Researcher: The target is a bacterial DUF2591 domain-containing protein, and the site is a patch of strands and loops rich in aromatic side chains.

The target sequence is: MTDLIEVKTADLTGHALDWAVAQAEGLEVFLVGPQYHVPWRVFWKKRGQALQWDVLYNPHEDWALGGLLIEKNMVSLHCPQSTDDVWAAWVITDKGEFCQPGDTALVAACRAIVSAKLGDTVQVPKELMP

The starting minibinder, of 73 residues, is: QVSADDLSHDDGAAMYYFTQSIRAIARGEATEDDYEYFPEMEAHMKDKGMLQFLTEEQRENYRIALEEIRRRQ

This is the structural model for those sequences.
Amino acid sequence: MTDLIEVKTADLTGHALDWAVAQAEGLEVFLVGPQYHVPWRVFWKKRGQALQWDVLYNPHEDWALGGLLIEKNMVSLHCPQSTDDVWAAWVITDKGEFCQPGDTALVAACRAIVSAKLGDTVQVPKELMP
Amino acid sequence: QVSADDLSHDDGAAMYYFTQSIRAIARGEATEDDYEYFPEMEAHMKDKGMLQFLTEEQRENYRIALEEIRRRQ
Repeated sequence: MTDLIEVKTADLTGHALDWAVAQAEGLEVFLVGPQYHVPWRVFWKKRGQALQWDVLYNPHEDWALGGLLIEKNMVSLHCPQSTDDVWAAWVITDKGEFCQPGDTALVAACRAIVSAKLGDTVQVPKELMP
Repeated sequence: QVSADDLSHDDGAAMYYFTQSIRAIARGEATEDDYEYFPEMEAHMKDKGMLQFLTEEQRENYRIALEEIRRRQ
């Protein structure tokens, strides 16, 4: 049984953010517990592979996944303008404009997608928290 | 013979980690964790009969990884 905790979308990081993106995208994902020094992680069955083995779902750090999400969700990105600044990302829908910060472009983009589809708070498995 | 359908998500993840590590070793991109945990990863693959599911490319990576591991001993 997975215990969920409430987290502000702007505070989502790492693999908790990956899980939240999967929820926003309506993907079926699987939590896998610690193996070989690797903590809890999010896995999915990637479509289009001849053998449909589980693979890591990590759009917050994997440009092959994150880039597709940025294109699909028409995410706008703004780079840091000074050493004290961070990335920002926007998703605009008929419901409003959803802006989120991030230490990287992918983190900002993932948070923006999550806020647009799931709101300013989300429930995530506590095992995925840092 | 083991069917892929009989394996858990933990086994699927183990397959993922093993194939990423042998690729990293074969490409000269491995970390010390890849070498440290290789025996445990390989044992899991063998215990579950999962080596039969490696692609031709992954089998070549495995062959190279075994050579590199032997060389480091």

How do they meet?

Modeller: All structures and binding changes here are computed from modelled interfaces, not measured. The binder's first helix lies across target strand residues Phe30, Val32 and Phe43, while its second helix meets target loop residues Tyr36 and His37.

Researcher: The first design changes binder glutamate 40 to glutamine, in the second helix, where it rests against target Tyr36. What happens?

Modeller: The substitution is predicted to be neutral and is not kept. Glutamine makes the same contact, so the charge seems unimportant.

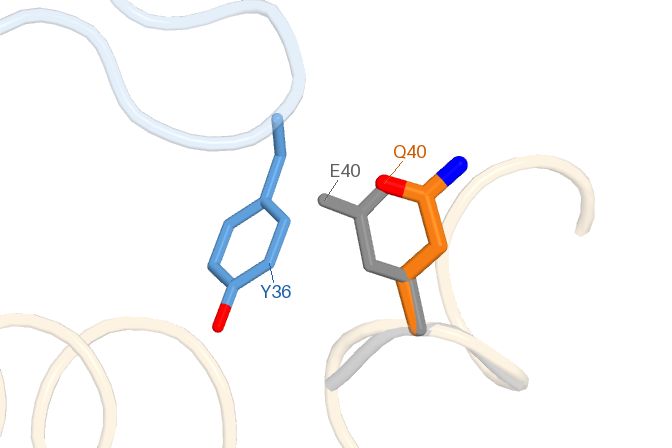
Glutamate 40 to glutamine beside target Tyr36, with the old side chain gray, the new one orange and the target blue. The close-ups each come from a single predicted structure, whose polar contacts are dashed; the text goes by what most predictions agree on, which may be fewer bonds.

Researcher: What about histidine 9 to proline, methionine 41 to tyrosine, glutamine 52 to glutamate and arginine 63 to glutamate? Binder His9 touches target Phe30 and hydrogen-bonds to Asp54, binder Met41 touches target Tyr36, and the others have no lasting contact.

Modeller: Predicted affinity is lower. The proline and tyrosine retain the packing, and new backbone bonds reach target Arg47, but the Asp54 bond goes and binder Tyr17 and Tyr37 lose target Tyr36. Disturbed packing around that loop may be the cost.

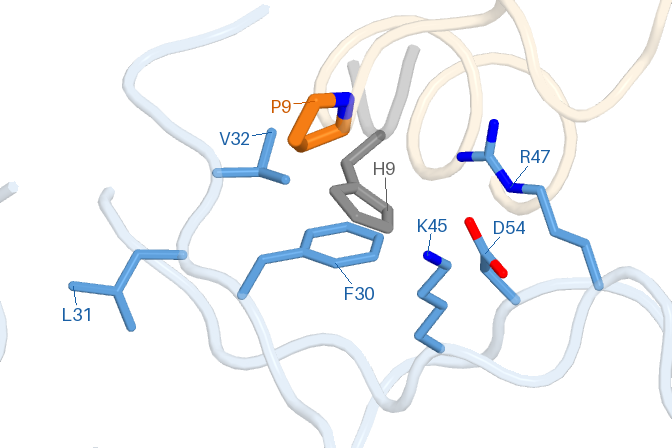
Histidine 9 to proline near target Phe30, Arg47 and Asp54.

Researcher: Take glycine 12 to tyrosine, alanine 14 to histidine, methionine 15 to threonine and glutamate 40 to valine. The glycine grazes target Trp53 and Asp54, the methionine touches Trp53, and the other two touch Tyr36.

Modeller: This is expected to be a much weaker binder. Binder Tyr12 packs against target Gln52, Trp53 and Asp54, and the histidine hydrogen-bonds to Tyr36, while the valine hardly reaches it. Added contacts evidently need not help, though no single culprit is identifiable.

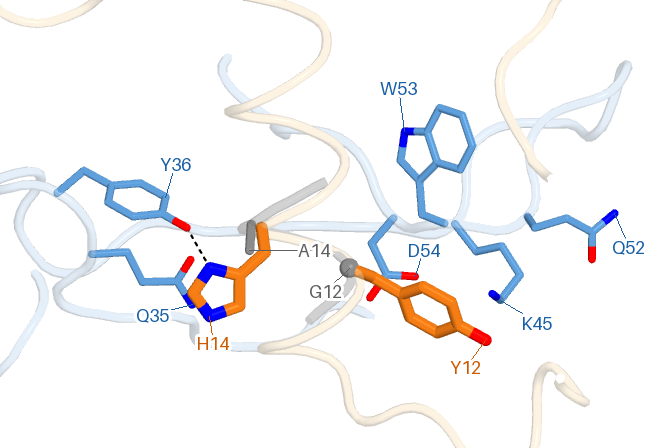
Glycine 12 to tyrosine and alanine 14 to histidine, with target Tyr36, Trp53 and Asp54.

Researcher: And methionine 15 to proline with methionine 41 to tryptophan? They contact target Trp53 and Tyr36, respectively.

Modeller: Predicted affinity is far lower, although the tryptophan extends to target His37 and Val38. Proline lacks the backbone hydrogen needed within a helix and may distort it, or the tryptophan may crowd the target loop.

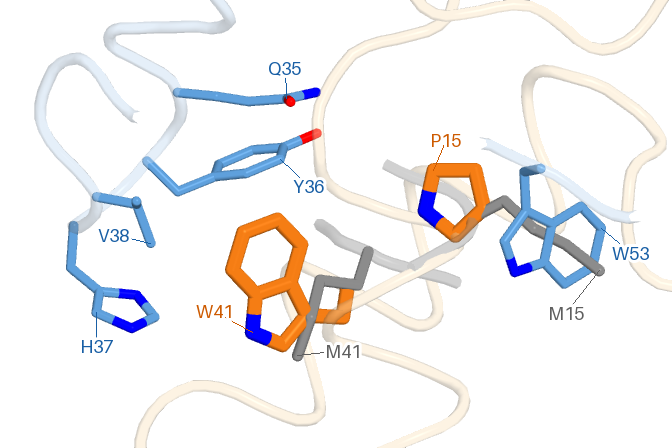
Methionine 41 to tryptophan and methionine 15 to proline, with target Tyr36, His37 and Trp53.

Researcher: What does alanine 13 to glutamine do alone? That first-helix methyl sits against target Val32 and Phe43.

Modeller: It is predicted to be strongly deleterious, and the binder can no longer be placed reliably. A longer, polar side chain probably cannot fit this tight hydrophobic spot.

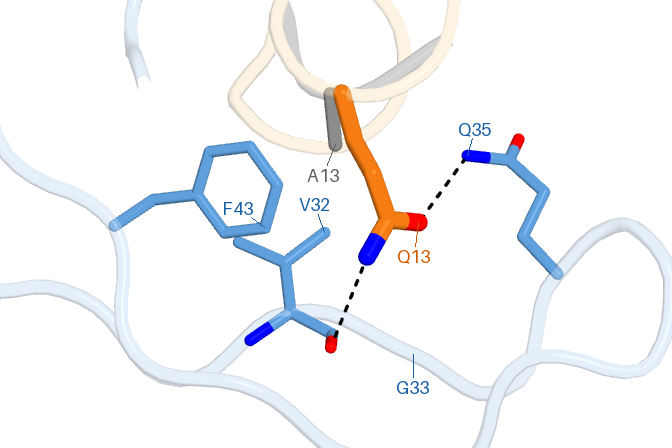
Alanine 13 to glutamine beside target Val32 and Phe43.

Researcher: How about phenylalanine 53 to leucine, in a binder loop touching target Trp53?

Modeller: Predicted affinity is essentially unchanged, so the starting design remains the parent sequence. Leucine only brushes the tryptophan, suggesting that this aromatic pairing is dispensable.

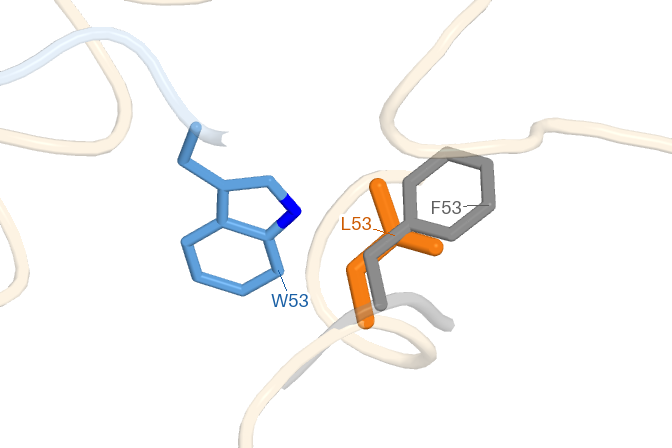
Binder phenylalanine 53 to leucine beside target Trp53.

Researcher: Consider histidine 9 to proline alone, where the histidine meets target Phe30 and Asp54.

Modeller: This is expected to be a stronger binder and becomes the parent sequence. Proline keeps target Phe30 and loses the Asp54 bond, while binder Gly12 gains a backbone hydrogen bond to target Trp53. Proline often suits the start of a helix and may steady this one. The earlier loss with this proline therefore probably involves its companion substitutions.

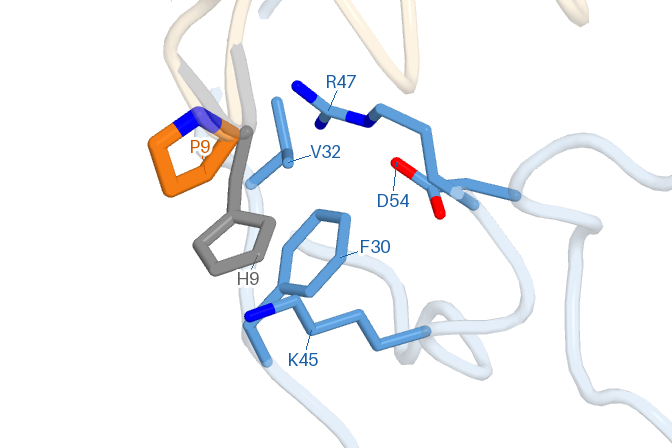
Histidine 9 to proline with target Phe30, Val32 and Asp54.

Researcher: Next come alanine 4 to leucine, serine 8 to asparagine, tyrosine 16 to phenylalanine and tyrosine 17 to arginine. The first two have backbone bonds to target Arg47. Binder Tyr16 covers target Phe43, Val55 and Leu56, and binder Tyr17 covers target Gln35, Tyr36, Val38 and Phe43.

Modeller: Predicted affinity is much lower. Both Arg47 bonds disappear. Phenylalanine preserves its predecessor's packing, but arginine gives up target Gln35 and Phe43 while bonding to the Tyr36 backbone. Losing that aromatic ring is one plausible cause.

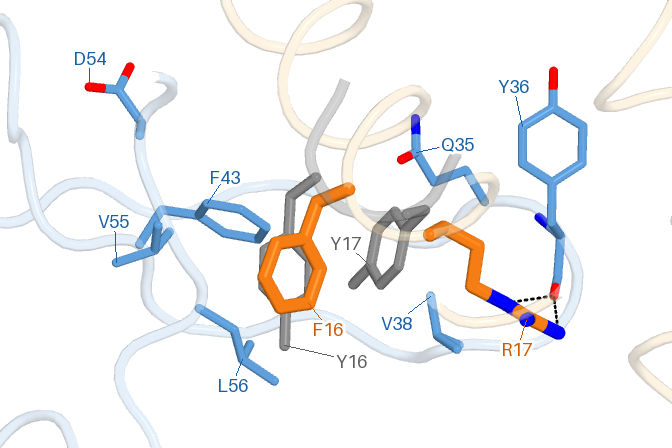
Tyrosine 16 to phenylalanine and tyrosine 17 to arginine, with target Tyr36, Phe43 and Leu56.

Researcher: What of alanine 4 to glutamine, proline 9 to methionine, glycine 12 to lysine and glutamate 40 to arginine? In that order, their target partners include Arg47, Phe30, Trp53 and Tyr36.

Modeller: The set is predicted to be highly deleterious. Methionine and arginine keep their partners, but glutamine loses target Arg47, and lysine trades the Trp53 bond for contact with Asp54. Removing the helpful proline may contribute.

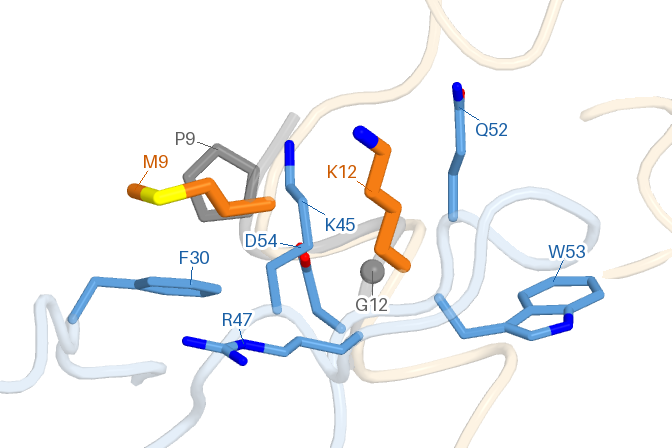
Proline 9 to methionine and glycine 12 to lysine, with target Phe30, Trp53 and Asp54.

Researcher: And aspartate 10 to arginine with histidine 44 to aspartate? Binder Asp10 has a backbone bond to target Gln35, and binder His44 hydrogen-bonds to target Tyr36.

Modeller: Predicted affinity is higher, and both join the parent sequence. The existing bonds persist, while arginine also packs against target Gln35 and bonds to the Pro34 backbone, and aspartate adds packing against Tyr36. The pair probably grips this loop more fully, though their shares cannot be separated.

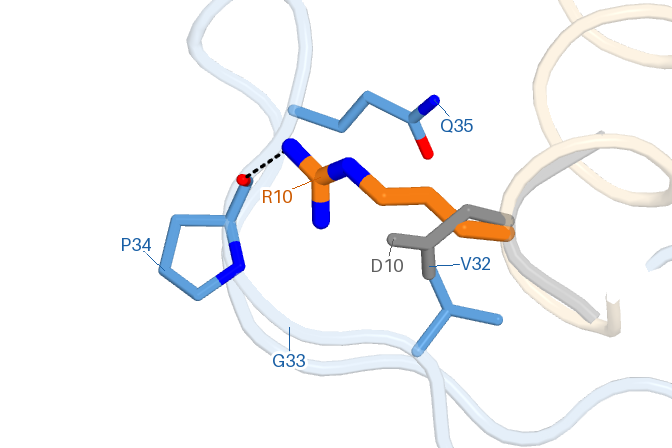
Aspartate 10 to arginine beside target Pro34 and Gln35.

Researcher: What about aspartate 5 to glutamate and serine 21 to alanine? The aspartate skims target Gly48, and the serine has no regular partner.

Modeller: They are predicted to be neutral and are dropped. Neither new residue holds a target contact, which likely explains it.

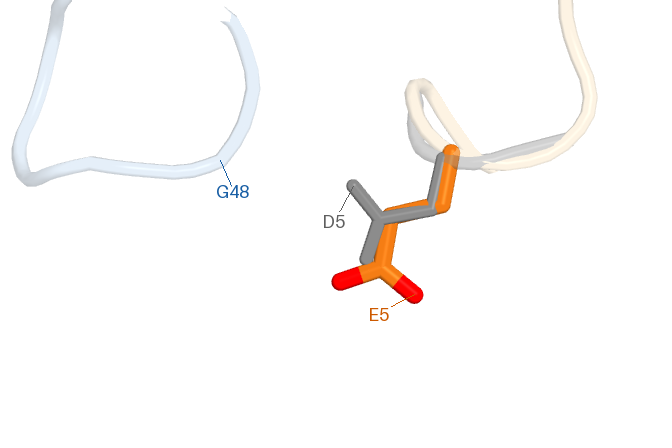
Aspartate 5 to glutamate near target Gly48.

Researcher: How does alanine 14 to tyrosine fare, where the first helix meets target Tyr36?

Modeller: A much weaker binder is expected. The tyrosine still touches Tyr36, but binder Arg10 loses its bond to target Pro34, and binder Ala4 loses target Arg47. The bulk probably shifts the helix.

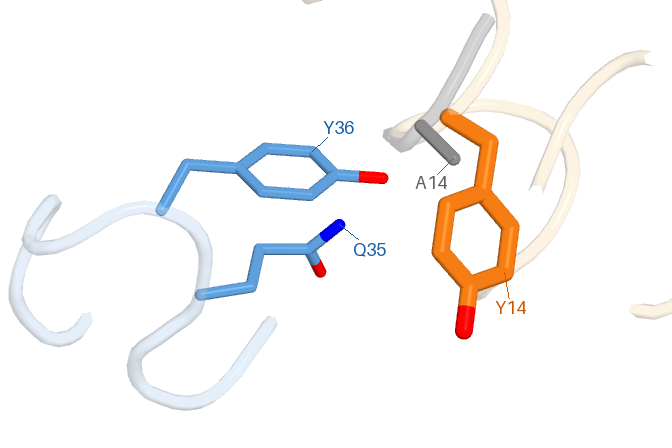
Alanine 14 to tyrosine beside target Gln35 and Tyr36.

Researcher: Now take arginine 10 to methionine and methionine 41 to histidine. The arginine holds target Pro34 and Gln35, and the original methionine touches Tyr36.

Modeller: Predicted affinity is far lower. Binder Met10 lies against target Val32 and Gln35 without either hydrogen bond, while histidine stays on Tyr36. The missing bonds or the more polar residue at 41 could be responsible.

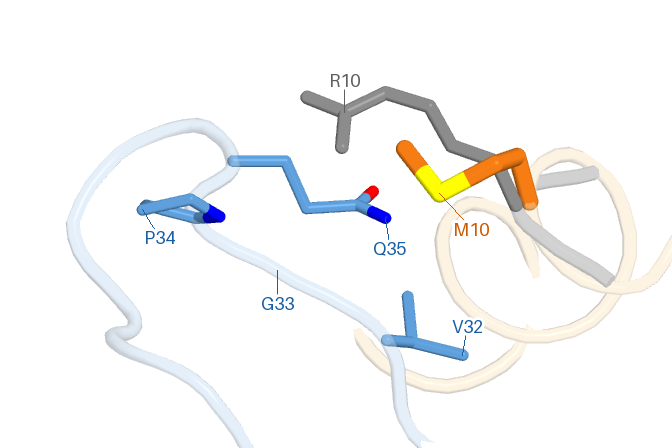
Arginine 10 to methionine with target Val32, Pro34 and Gln35.

Researcher: What follows from alanine 4 to arginine, serine 8 to aspartate, alanine 13 to phenylalanine and tyrosine 16 to methionine? The first pair contacts target Arg47, and the second covers the strands around target Phe43.

Modeller: Together they are predicted to be severely deleterious. The first pair loses Arg47, and methionine loses target Val55. Phenylalanine reaches into the target's Tyr36 loop, but neighbouring binder residues lose contacts there, again suggesting that position 13 has little room.

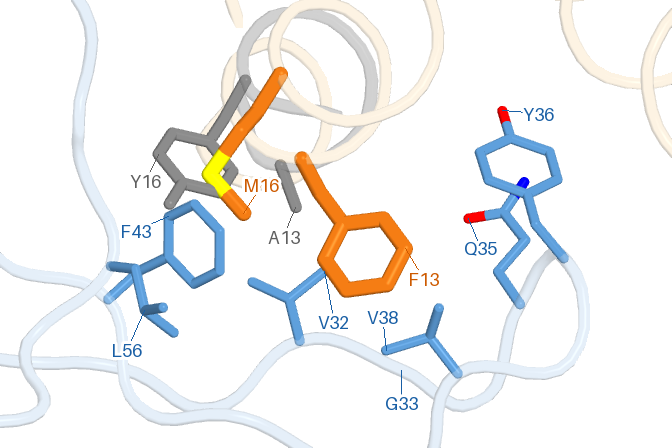
Alanine 13 to phenylalanine and tyrosine 16 to methionine, with target Val32, Phe43 and Leu56.

Researcher: And arginine 10 to asparagine with methionine 41 to tyrosine, replacing the partners of target Pro34, Gln35 and Tyr36?

Modeller: This design is expected to be a weaker binder. Asparagine bonds to target Gly33 and Gln35 but not Pro34, tyrosine stays against Tyr36, and binder Tyr17 loses target Gln35. A ring at 41 may fit less well than flexible methionine, though that is not isolated.

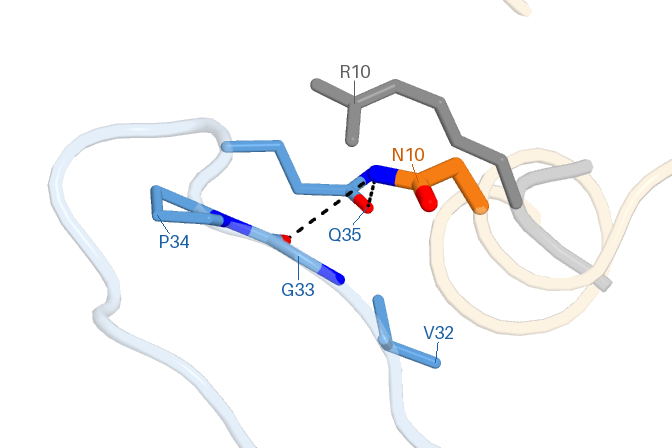
Arginine 10 to asparagine with target Gly33, Pro34 and Gln35.

Researcher: What about leucine 66 to alanine, in the third helix, with no consistent target contact?

Modeller: Predicted affinity is about the same, and the parent sequence stands. Alanine is likewise away from the interface.

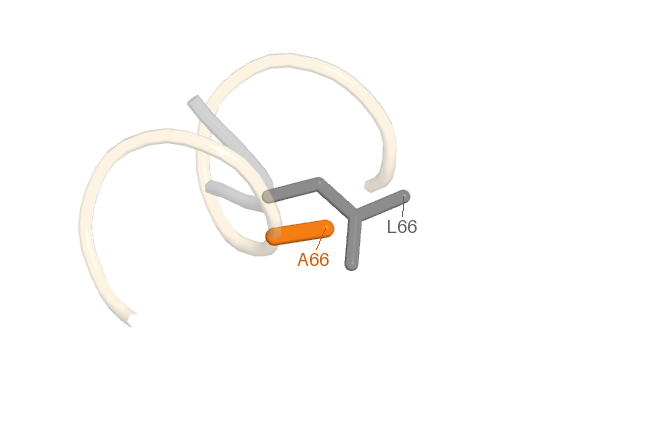
Leucine 66 to alanine, with no target residue near enough to show.

Researcher: Consider arginine 23 to glutamate and tyrosine 37 to phenylalanine. The arginine has no stable partner, while the tyrosine touches target Tyr36 and His37 and hydrogen-bonds to the latter.

Modeller: The pair is predicted to be neutral and is not retained. Phenylalanine keeps both packing contacts without the bond, so the hydroxyl appears expendable.

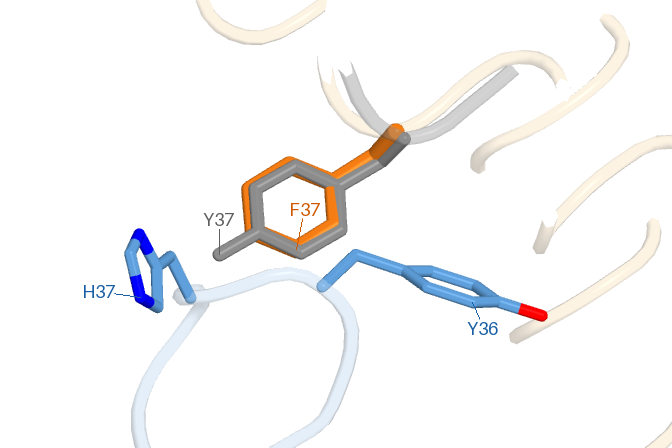
Binder tyrosine 37 to phenylalanine beside target Tyr36 and His37.

Researcher: How about leucine 7 to phenylalanine, proline 9 to histidine, glycine 12 to tryptophan and tyrosine 16 to tryptophan? On the target, the leucine meets Arg47 and Trp53, the proline Phe30, the glycine Trp53, and the tyrosine Phe43, Val55 and Leu56.

Modeller: Predicted affinity hardly changes, leaving the parent sequence in place. Binder Phe7 and Ala4 lose their contacts, but histidine regains the bond to target Asp54. Binder Trp12 lies against target Trp53 and Asp54, and binder Trp16 preserves the strand packing. Gains and losses may cancel.

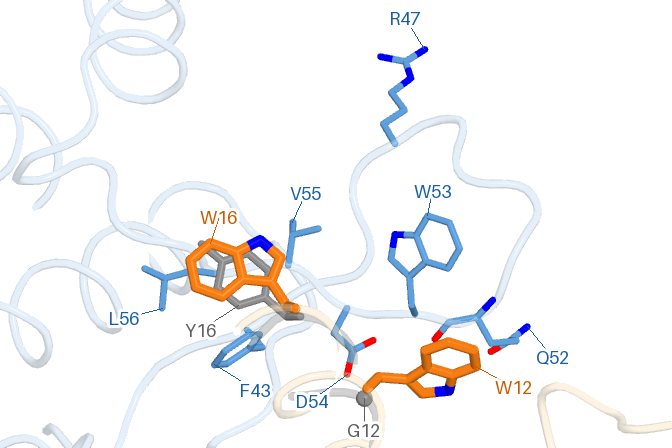
Tyrosine 16 to tryptophan and glycine 12 to tryptophan, with target Phe43, Trp53 and Leu56.

Researcher: What of aspartate 5 to glutamate, methionine 15 to leucine, aspartate 34 to glutamine and glutamate 40 to glutamine? In order, the old residues graze target Gly48, touch Trp53, lack a steady partner and touch Tyr36.

Modeller: The combination is predicted to be beneficial and is kept. Binder Glu5 now meets target Trp53, leucine only brushes Gln52, and binder Gln40 stays on target Tyr36. Binder Gln34 has no partner, but its neighbour Asp33 gains a bond to target His37, while contacts with target Arg47 are lost. The substitutions at 5 and 40 are neutral in earlier designs, so the other two, or a joint effect, may explain the gain.

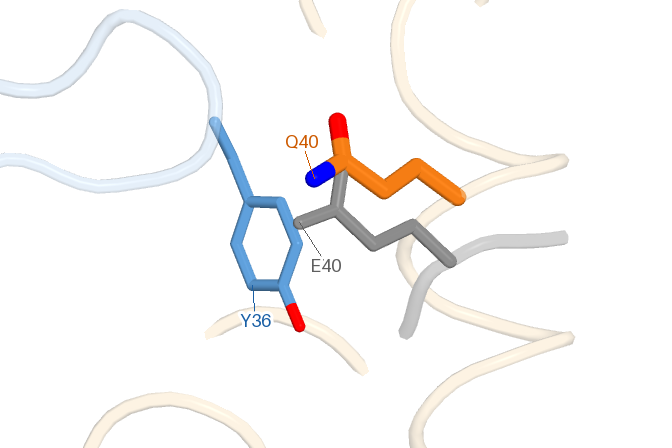
Glutamate 40 to glutamine against target Tyr36.

Researcher: Which design is best overall?

Modeller: That one, with predicted affinity far higher than at the start. It carries binder Glu5, Pro9, Arg10, Leu15, Gln34, Gln40 and Asp44.

Its sequence is: QVSAEDLSPRDGAALYYFTQSIRAIARGEATEDQYEYFPQMEADMKDKGMLQFLTEEQRENYRIALEEIRRRQ

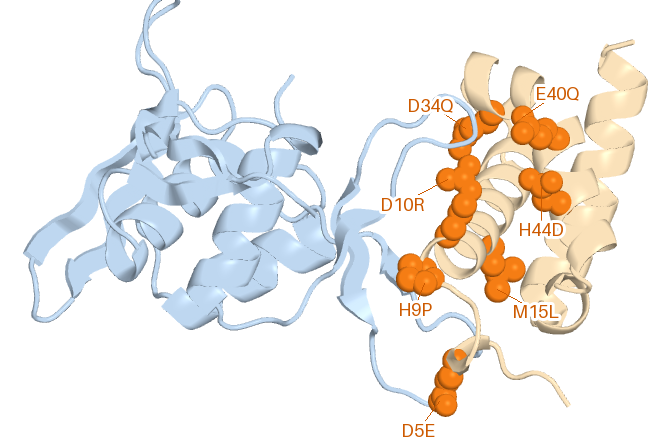
The final complex, with the target pale blue, the binder pale orange and side chains that differ from the start as orange spheres.

Researcher: What does this target want from a binder?

Modeller: The predictions favor a helix seated closely on the target's hydrophobic strands. Binder Pro9 starts it against target Phe30, and small alanines at 13 and 14 fit against target Val32, Phe43 and Tyr36. Aromatics at binder 16 and 17 cover the surface around target Phe43, although the evidence for them comes from combined substitutions.

They also favor surrounding the target loop from Pro34 to His37, with hydrogen bonds from binder Arg10, Asp33 and Asp44, an aromatic ring at 37 and flexible methionine at 41. Bonds to target Arg47 appear optional.

The clearest thing to avoid is enlarging binder Ala13 or Ala14. Proline at 15, rings at 41 and replacements for Arg10 or Tyr17 are also suspect, since each occurs only in combinations with lower predicted affinity.